Student: The target is a STAS domain-containing protein from Ferrimonas, with this sequence: MSLQVSLQGSSLKLVGQLTVAEVEQHWPVPEHWFGGKAQQLDLALVDNVDSAGLAWLLELESRQQAAQGEFEWLHCSPKLTQLMTLYDLSLKQQRLVAKTTS

The starting nanobody, numbered sequentially along its chain, is: EVQLVESGGGLVQPGGSLRLSCAASGRSFSAFTMAWFRQAPGQEREFVAGILGRSGRTLYADSVRGRFTNSRDNSKNTLYLQMNSLRAEDTAVYYCAAALIIIYVNDEYIFFLQYWGQGTLVTVSS

A model of the two together, with the target as the first chain:
């Protein structure tokens, strides 16, 4: 499954596979994804992710933050959430959970 | 270099009020998610209140909802926590933090926090 990326309103929507072969096909990342109206990474249609895919997502976040913004990551799969937890431990960052009871 | 510095802690009687400040430097945080966490002796740090960067939406732990107000002054790069109707269980070190990554899943926010202040002590005691 190939990786397709589209900016739909404020949402950067990812479809397909976030694996080494697929993310290499999206290099360099387009500048127009960052700093504008994009505010979310929508991962609902991502079928698979590996450590290379996570690294690529972190590059997107880094580019967005350099452009004075951030992404809200939506619909992370259980596998991606597990990889994020391992990544957080390796970077010695703290993971804390807050409920959306607002 | 990025720094977060909390201030405004102190000793207060139950029912009293305090206002905490978190002065940020090294970069602008006007569009980034920032939050307050607290840690009582022998406990893990717990979420208190947050402001989401994109929407400006405020989030509160159930234990402080209606009593605490989180706000931000972007011109001063400063986050505030107004704490009213303080109770003994609010006694803790309060930390300001800024997220690296924000995940929304299963009606919960997961914060991967990169920047932390050193904390300010709040003691609620008669």
């Amino acid at each position: 499954m190939s990786l397709q990326v589209s900016l739909q309103g404020s949402s950067l929507k990812l479809v397909g596979q976030l694996t080494v072969a697929e993310v290499e096909q999206h290099w360099p990342v387009p500048e127009h994804w960052f700093g504008g109206k994009a505010q979310q990474l929508d991962l609902a249609l991502v079928d698979n992710v590996d450590s290379a895919g996570l690294a690529w997502l972190l590059e997107l976040e880094s580019r967005q933050q350099a452009a004075q913004g951030e992404f809200e990551w939506l619909h992370c799969s259980p596998k991606l959430t597990q990889l994020m937890t391992l990544y957080d431990l390796s970077l010695k960052q703290q993971r804390l959970v807050a409920k959306t009871t607002s | 270099e990025v720094q977060l510095v909390e201030s405004g802690g102190g000793l207060v009687q139950p029912g009293g009020s305090l206002r905490l400040s978190c002065a940020a430097s090294g970069r602008s945080f006007s569009a980034f998610t920032m939050a307050w966490f607290r840690q009582a002796p022998g406990q893990e740090r717990e979420f208190v209140a947050g402001i989401l960067g994109r929407s400006g939406r405020t989030l509160y732990a159930d234990s402080v909802r209606g009593r605490f107000t989180n706000s931000r002054d972007n011109s001063k790069n400063t986050l505030y926590l107004q704490m009213n109707s303080l109770r003994a269980e609010d006694t803790a070190v309060y930390y300001c933090a800024a997220a690296l990554i924000i995940i929304y899943v299963n009606d919960e926010y997961i914060f991967f926090l990169q920047y932390w202040g050193q904390g300010t002590l709040v003691t609620v005691s008669s």

Tutor: None of these binders has been made or tested, so every structure and outcome is a prediction.

Student: The first step is Y to H at position 109, in CDR3. The tyrosine hydrogen-bonds to target E72, pairs backbones with A98 and rests against T100. What happens?

Tutor: It ranks worse, and no reliable pose emerges. Histidine may be too short to reach target E72.

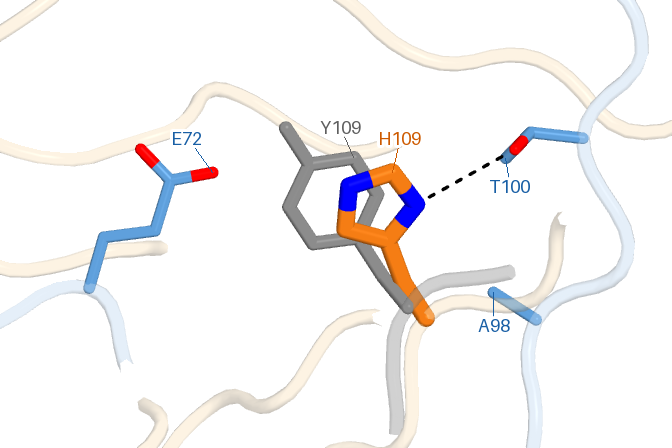
Y to H at position 109 near target E72, A98 and T100, with the old side chain gray, the new orange and the target blue. Here and below, any dashes link polar atoms that lie close in one sampled model; the text follows the consensus of the predictions, so the two can differ.

Student: What about A to V at position 31, in CDR1, where alanine grazes target Q68 and E70?

Tutor: That is a poorer predicted binder, with an uncertain pose. A branched side chain may crowd this target loop.

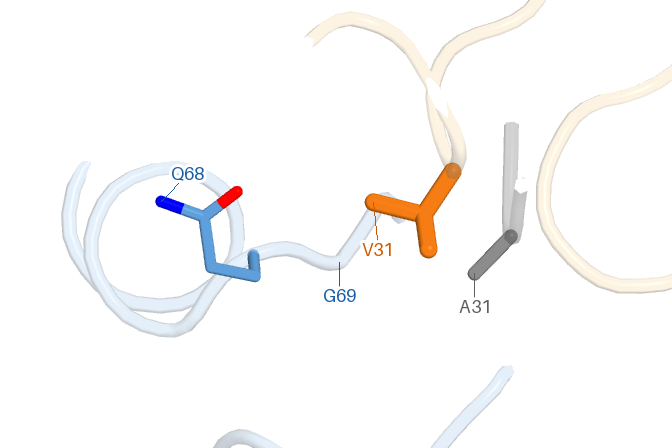
A to V at position 31, beside target Q68 and G69.

Student: And R to L at position 57? This CDR2 arginine only brushes target S102.

Tutor: It comes out behind in the prediction and has no dependable pose. So faint a contact doesn't explain why.

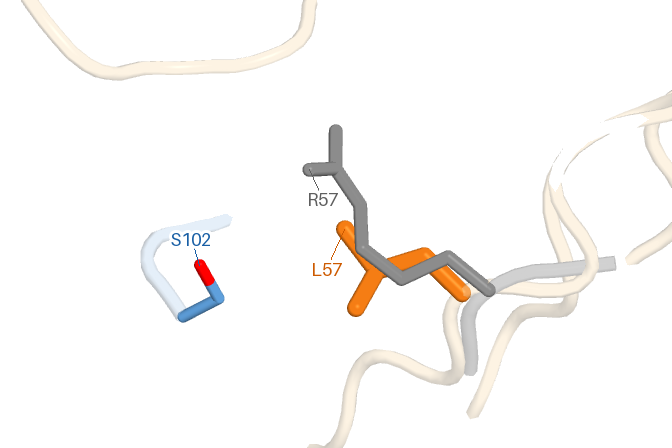
R to L at position 57, near target S102.

Student: Next come R to S at position 54, which lies against target Q39, and I to R at position 101, which in CDR3 touches target L58, W73 and M84.

Tutor: The pair scores above the start and becomes the baseline. Binder S54 still touches target Q39. Binder R101 keeps target W73 and M84 and adds salt bridges to E61 and D88. Its long stem and positive tip plausibly suit a greasy patch flanked by acids, though either replacement could contribute.

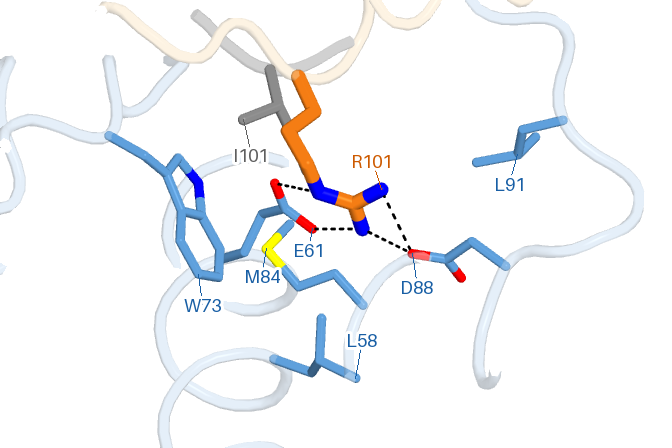
I to R at position 101, among target L58, E61, W73, M84 and D88.

Student: How about F to L at position 111? In this baseline, the CDR3 phenylalanine hardly meets target Q94 and L96.

Tutor: It is a better predicted binder and is carried forward. Leucine restores the starting design's backbone bond to target L96 and contact with A98, while binder Q114 gains a hydrogen bond to target Q93. The smaller side chain may let the strands settle together.

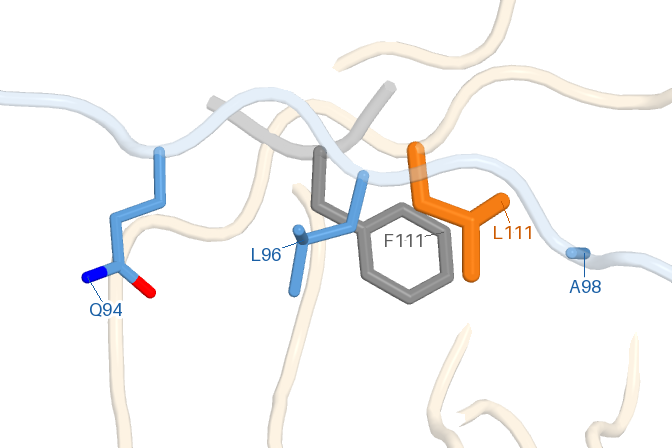
F to L at position 111, with target Q94, L96 and A98.

Student: Now F to I at position 112 and L to N at position 113. The phenylalanine leans on target D88 and R95; the leucine covers target L96 and pairs backbones with Q94.

Tutor: This ranks far worse, with no trustworthy pose. Polar asparagine may cover target L96 poorly, but the effects aren't separated.

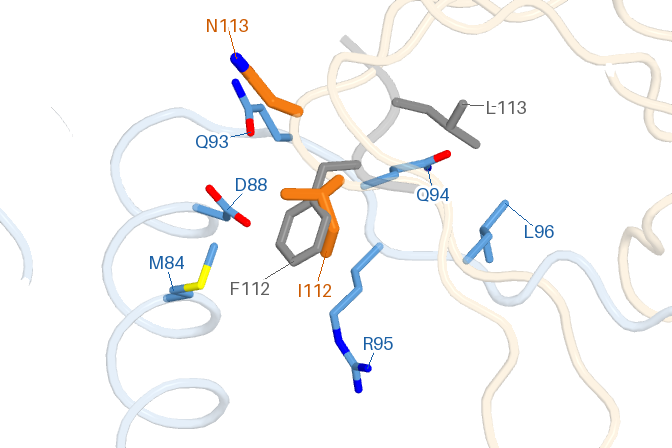
F to I at position 112 and L to N at position 113, overlaid on the earlier pose near target D88, Q94, R95 and L96.

Student: What of G to Y at position 53, whose backbone bonds to target E70, with E to D at position 108, which touches target V97?

Tutor: They score below the baseline. Both contacts survive, the tyrosine rests on target E70, and the aspartate bonds to target T100's backbone. However, binder F32 loses target Q65 and E70, and binder S54 loses its bond to target E72. The added ring may displace its neighbours.

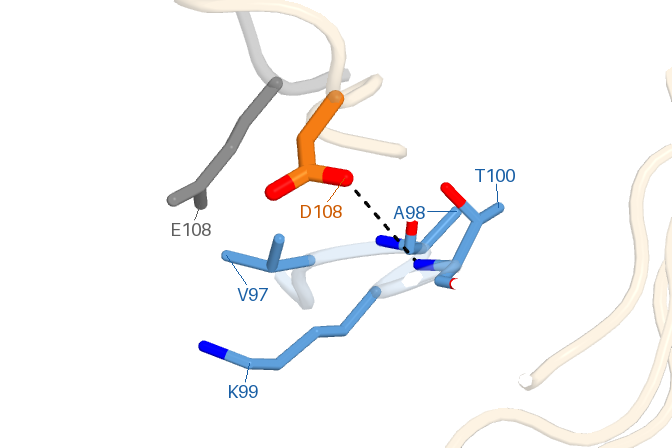
E to D at position 108, beside target V97, K99 and T100.

Student: Then L to V at position 100, whose backbone bonds to target Q65, and F to V at position 112, against target D88 and R95?

Tutor: This comes out far ahead in the prediction and is the new baseline. Binder V100 keeps its bond, and V112 touches target D88 and Q93. Binder A31 now meets target Q68 and G69, and binder D62 meets target T101, though binder F32 loses contacts and R101 leaves target M84. Compact, strand-favoring valines may seat the loop better; the credit is shared.

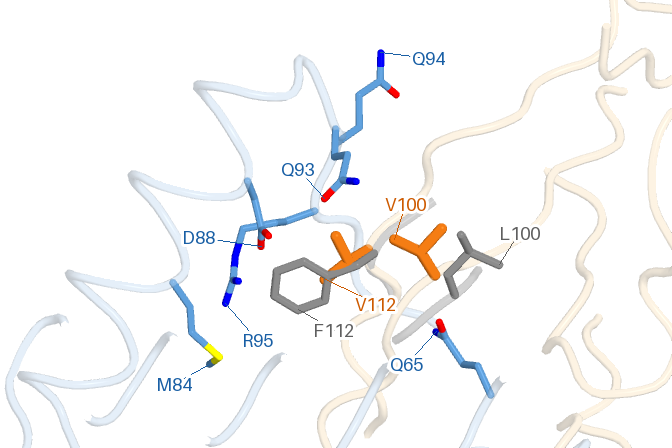
L to V at position 100 and F to V at position 112, with target Q65, D88, Q93 and R95.

Student: Take I to V at position 102 and I to L at position 110. The former touches target E70 and E72 and pairs backbones with W73; the latter rests on target R95.

Tutor: The prediction is about level, so the baseline stays. Valine keeps only the backbone pairing, while leucine spreads over target R95, L96 and V97. Gains and losses may cancel.

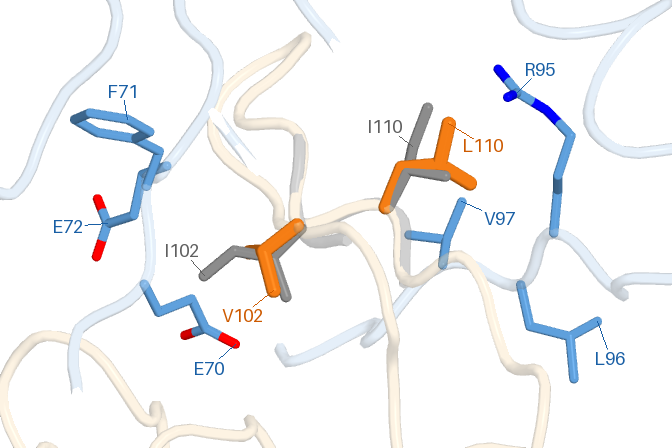
I to V at position 102 and I to L at position 110, with target E70, E72 and R95 to V97.

Student: What about R to E at position 101, where arginine touches target W73 and bridges E61 and D88?

Tutor: It is a much poorer predicted binder, lacking a reliable pose. A negative charge between two target acids probably turns attraction into repulsion.

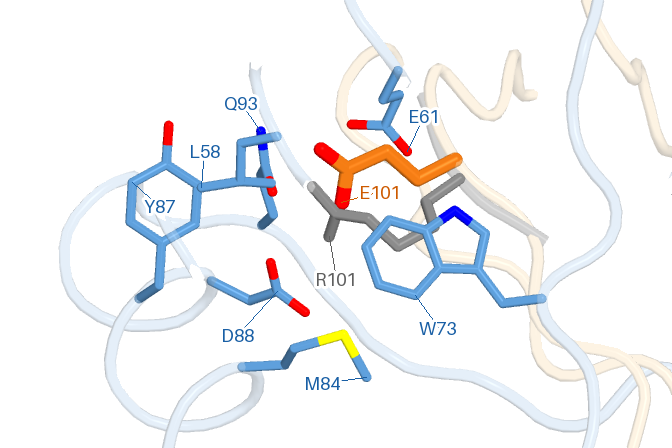
R to E at position 101, overlaid on the earlier pose near target E61, W73 and D88.

Student: Suppose that bridging arginine changes by R to Y at position 101, alongside Q to N at position 114, which hydrogen-bonds to target Q93.

Tutor: The design scores far below the baseline. Tyrosine touches target L58, E61, W73 and M84 and hydrogen-bonds to D88, but makes no salt bridges. The shorter asparagine touches target Q93 without bonding. Extra packing apparently cannot offset these losses.

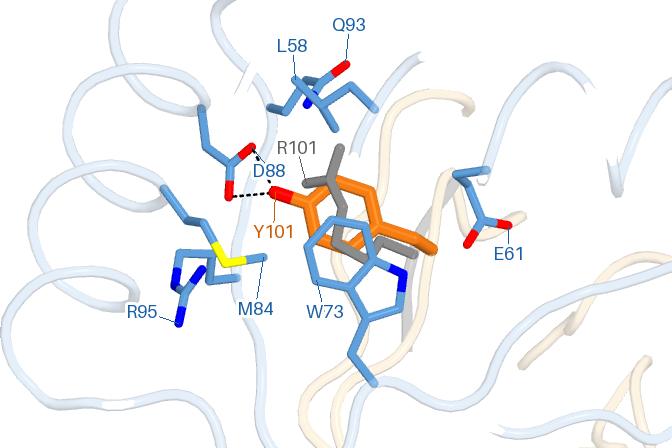
R to Y at position 101, among target L58, E61, W73, M84 and D88.

Student: And I to H at position 110, on target R95, with Q to E at position 114, bonded to target Q93?

Tutor: They rank far worse. Histidine hydrogen-bonds to target R95 and touches V97, but glutamate loses the Q93 bond, and binder W116 loses its bond to target Q94. Weaker anchoring at this end of CDR3 may be responsible.

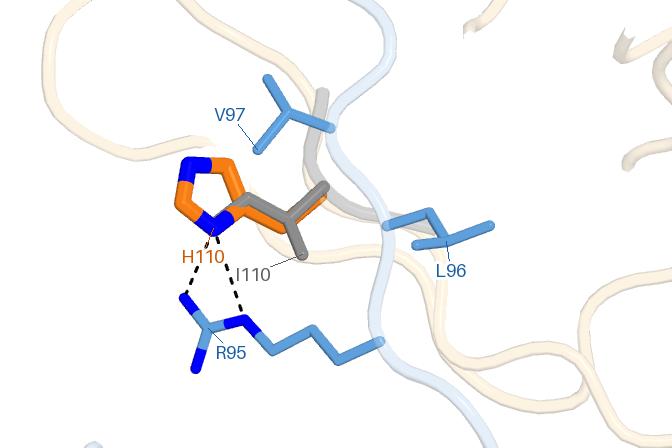
I to H at position 110, with target R95, L96 and V97.

Student: Next is A to I at position 31, now against target Q68 and G69, with Y to F at position 109, which hydrogen-bonds to target E72.

Tutor: That falls far behind in the prediction. Isoleucine touches only target Q68. Phenylalanine keeps the backbone pairing with target A98 but has no hydroxyl for E72. Both extra bulk and the missing bond could matter.

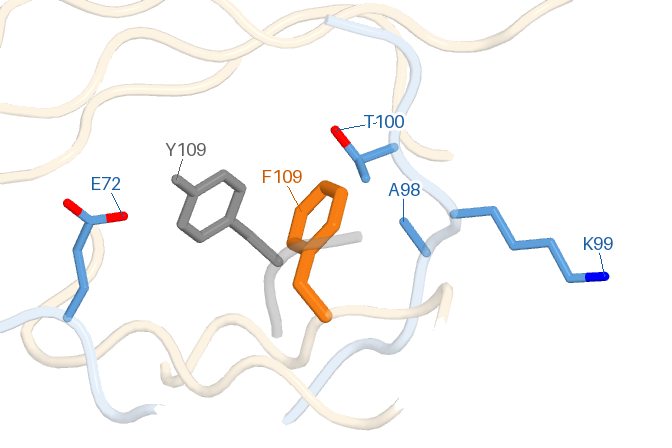
Y to F at position 109, near target E72, A98 and T100.

Student: How do R to Y at position 101 and L to S at position 113 fare? The old residues bridge target E61 and D88 and cover target L96, respectively.

Tutor: They rank far worse, and the pose is uncertain. Giving up both the charge and the hydrophobic cover probably loosens two anchors.

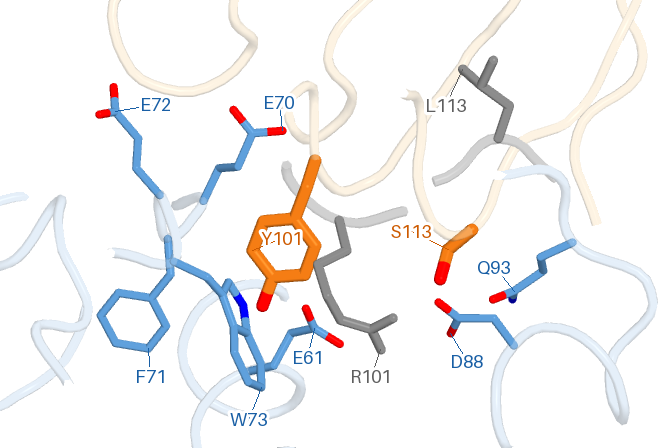
R to Y at position 101 and L to S at position 113, overlaid on the earlier pose with target E61, W73, D88 and Q93.

Student: What of S to T at position 28, a CDR1 site without lasting target contact, plus L to Y at position 113, over target L96?

Tutor: The result scores far below the baseline, without a dependable pose. Position 113 is the likelier cause, since a ring may not fit there.

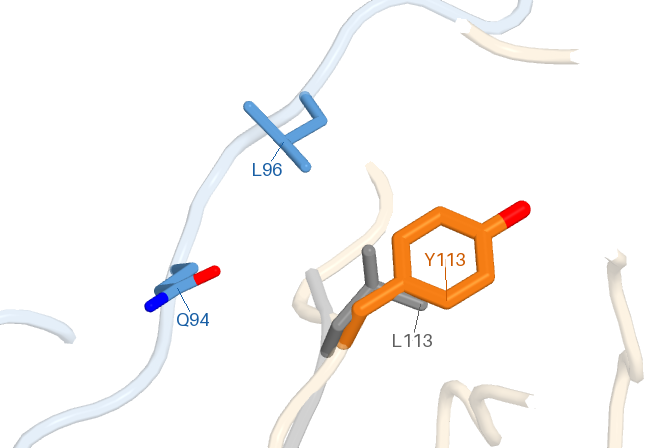
L to Y at position 113, overlaid on the earlier pose by target Q94 and L96.

Student: And L to Y at position 113, over target L96, paired with I to L at position 110, on target R95?

Tutor: Again it is a much poorer predicted binder with no reliable pose. Leucine at binder position 110 was tolerated earlier, so suspicion falls on the tyrosine.

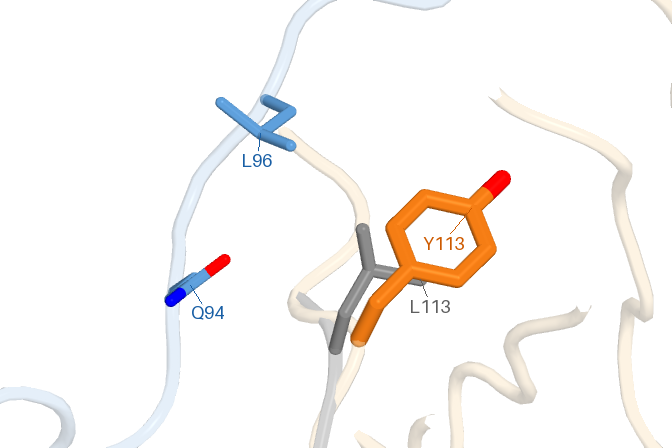
L to Y at position 113, overlaid on the earlier pose beside target Q94 and L96.

Student: Consider V to A at position 100, backbone-bonded to target Q65, and E to K at position 108, against target V97 and K99.

Tutor: These come out far behind in the prediction, with the pose unsettled. Lysine may repel target K99, and alanine may support the loop less well.

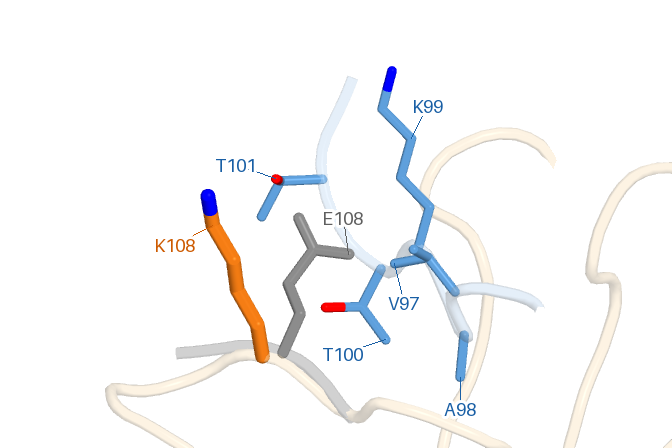
E to K at position 108, overlaid on the earlier pose near target V97 and K99.

Student: What about L to I at position 59, in CDR2, which skims target A98 and T100, with Y to R at position 109, bonded to target E72?

Tutor: It ranks far worse and yields no trustworthy pose. Arginine could pair with target E72, but perhaps cannot match the ring's fit. The other replacement may also contribute.

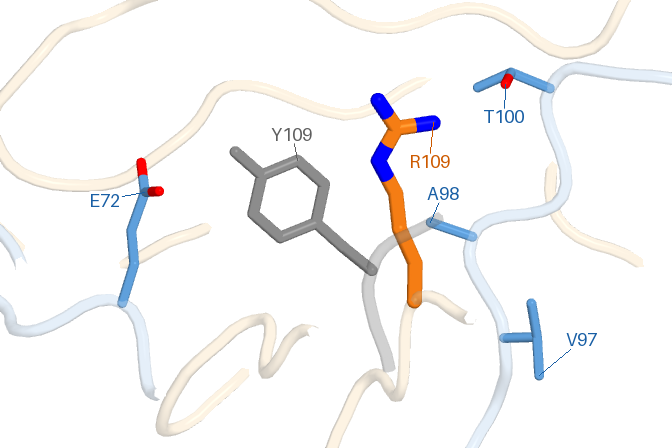
Y to R at position 109, overlaid on the earlier pose near target E72, A98 and T100.

Student: And Y to L at position 109, bonded to target E72, with I to E at position 110, resting on target R95?

Tutor: This scores far below the baseline. Glutamate forms a salt bridge with target R95, but leucine loses E72, and binder S54 and D62 lose backbone bonds to target Q39 and T100. The new bridge seemingly cannot compensate.

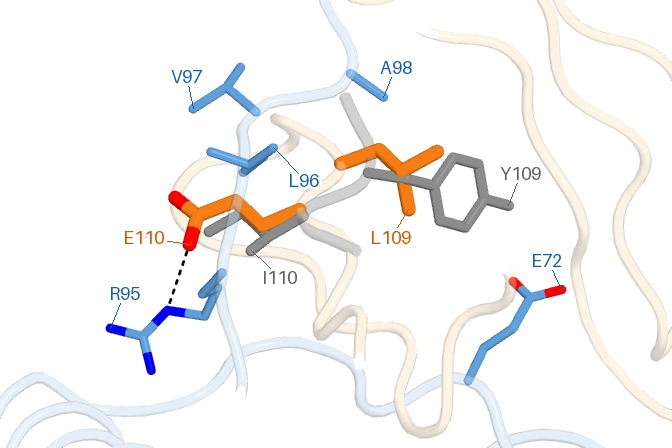
Y to L at position 109 and I to E at position 110, with target E72, R95 and A98.

Student: Which design is best overall?

Tutor: The one combining R to S at position 54, L to V at position 100, I to R at position 101, F to L at position 111 and F to V at position 112. It ranks far better than the start, with a confidently modelled interface: EVQLVESGGGLVQPGGSLRLSCAASGRSFSAFTMAWFRQAPGQEREFVAGILGSSGRTLYADSVRGRFTNSRDNSKNTLYLQMNSLRAEDTAVYYCAAAVRIIYVNDEYILVLQYWGQGTLVTVSS

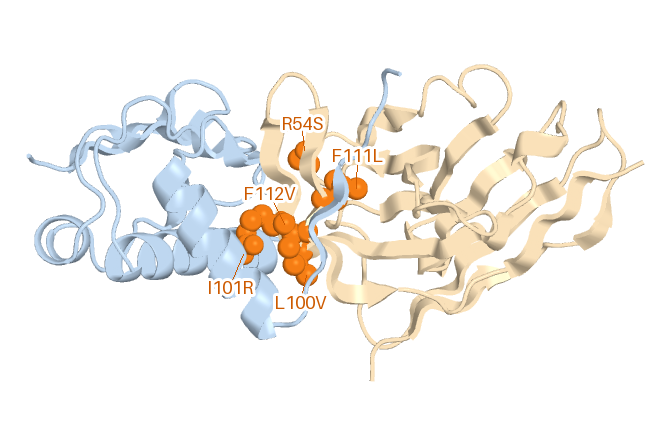
The final complex, with the target pale blue, the binder pale orange and the changed side chains as orange spheres.

Student: So what does this target want from a binder?

Tutor: The predictions favor a CDR3 that pairs backbones with two target strands: binder positions 102 and 104 with target W73, and 109, 111 and 113 with target A98, L96 and Q94. Binder T33, G53 and S54 hold target E70, while framework F37 and W116 cover target L96.

Among binder side chains, they favor arginine at 101 between the target's acids, tyrosine at 109 for target E72, and leucine at 111. Valines at 100 and 112 help as a pair, and alanine suits 31. Leucine at 113, glutamine at 114 and glutamate at 108 look worth keeping, although each changes only alongside another replacement.

They disfavor negative charge at binder position 101, bulk at 31, polar or aromatic residues at 113, and trading away the tyrosine at 109, even for added contacts nearby.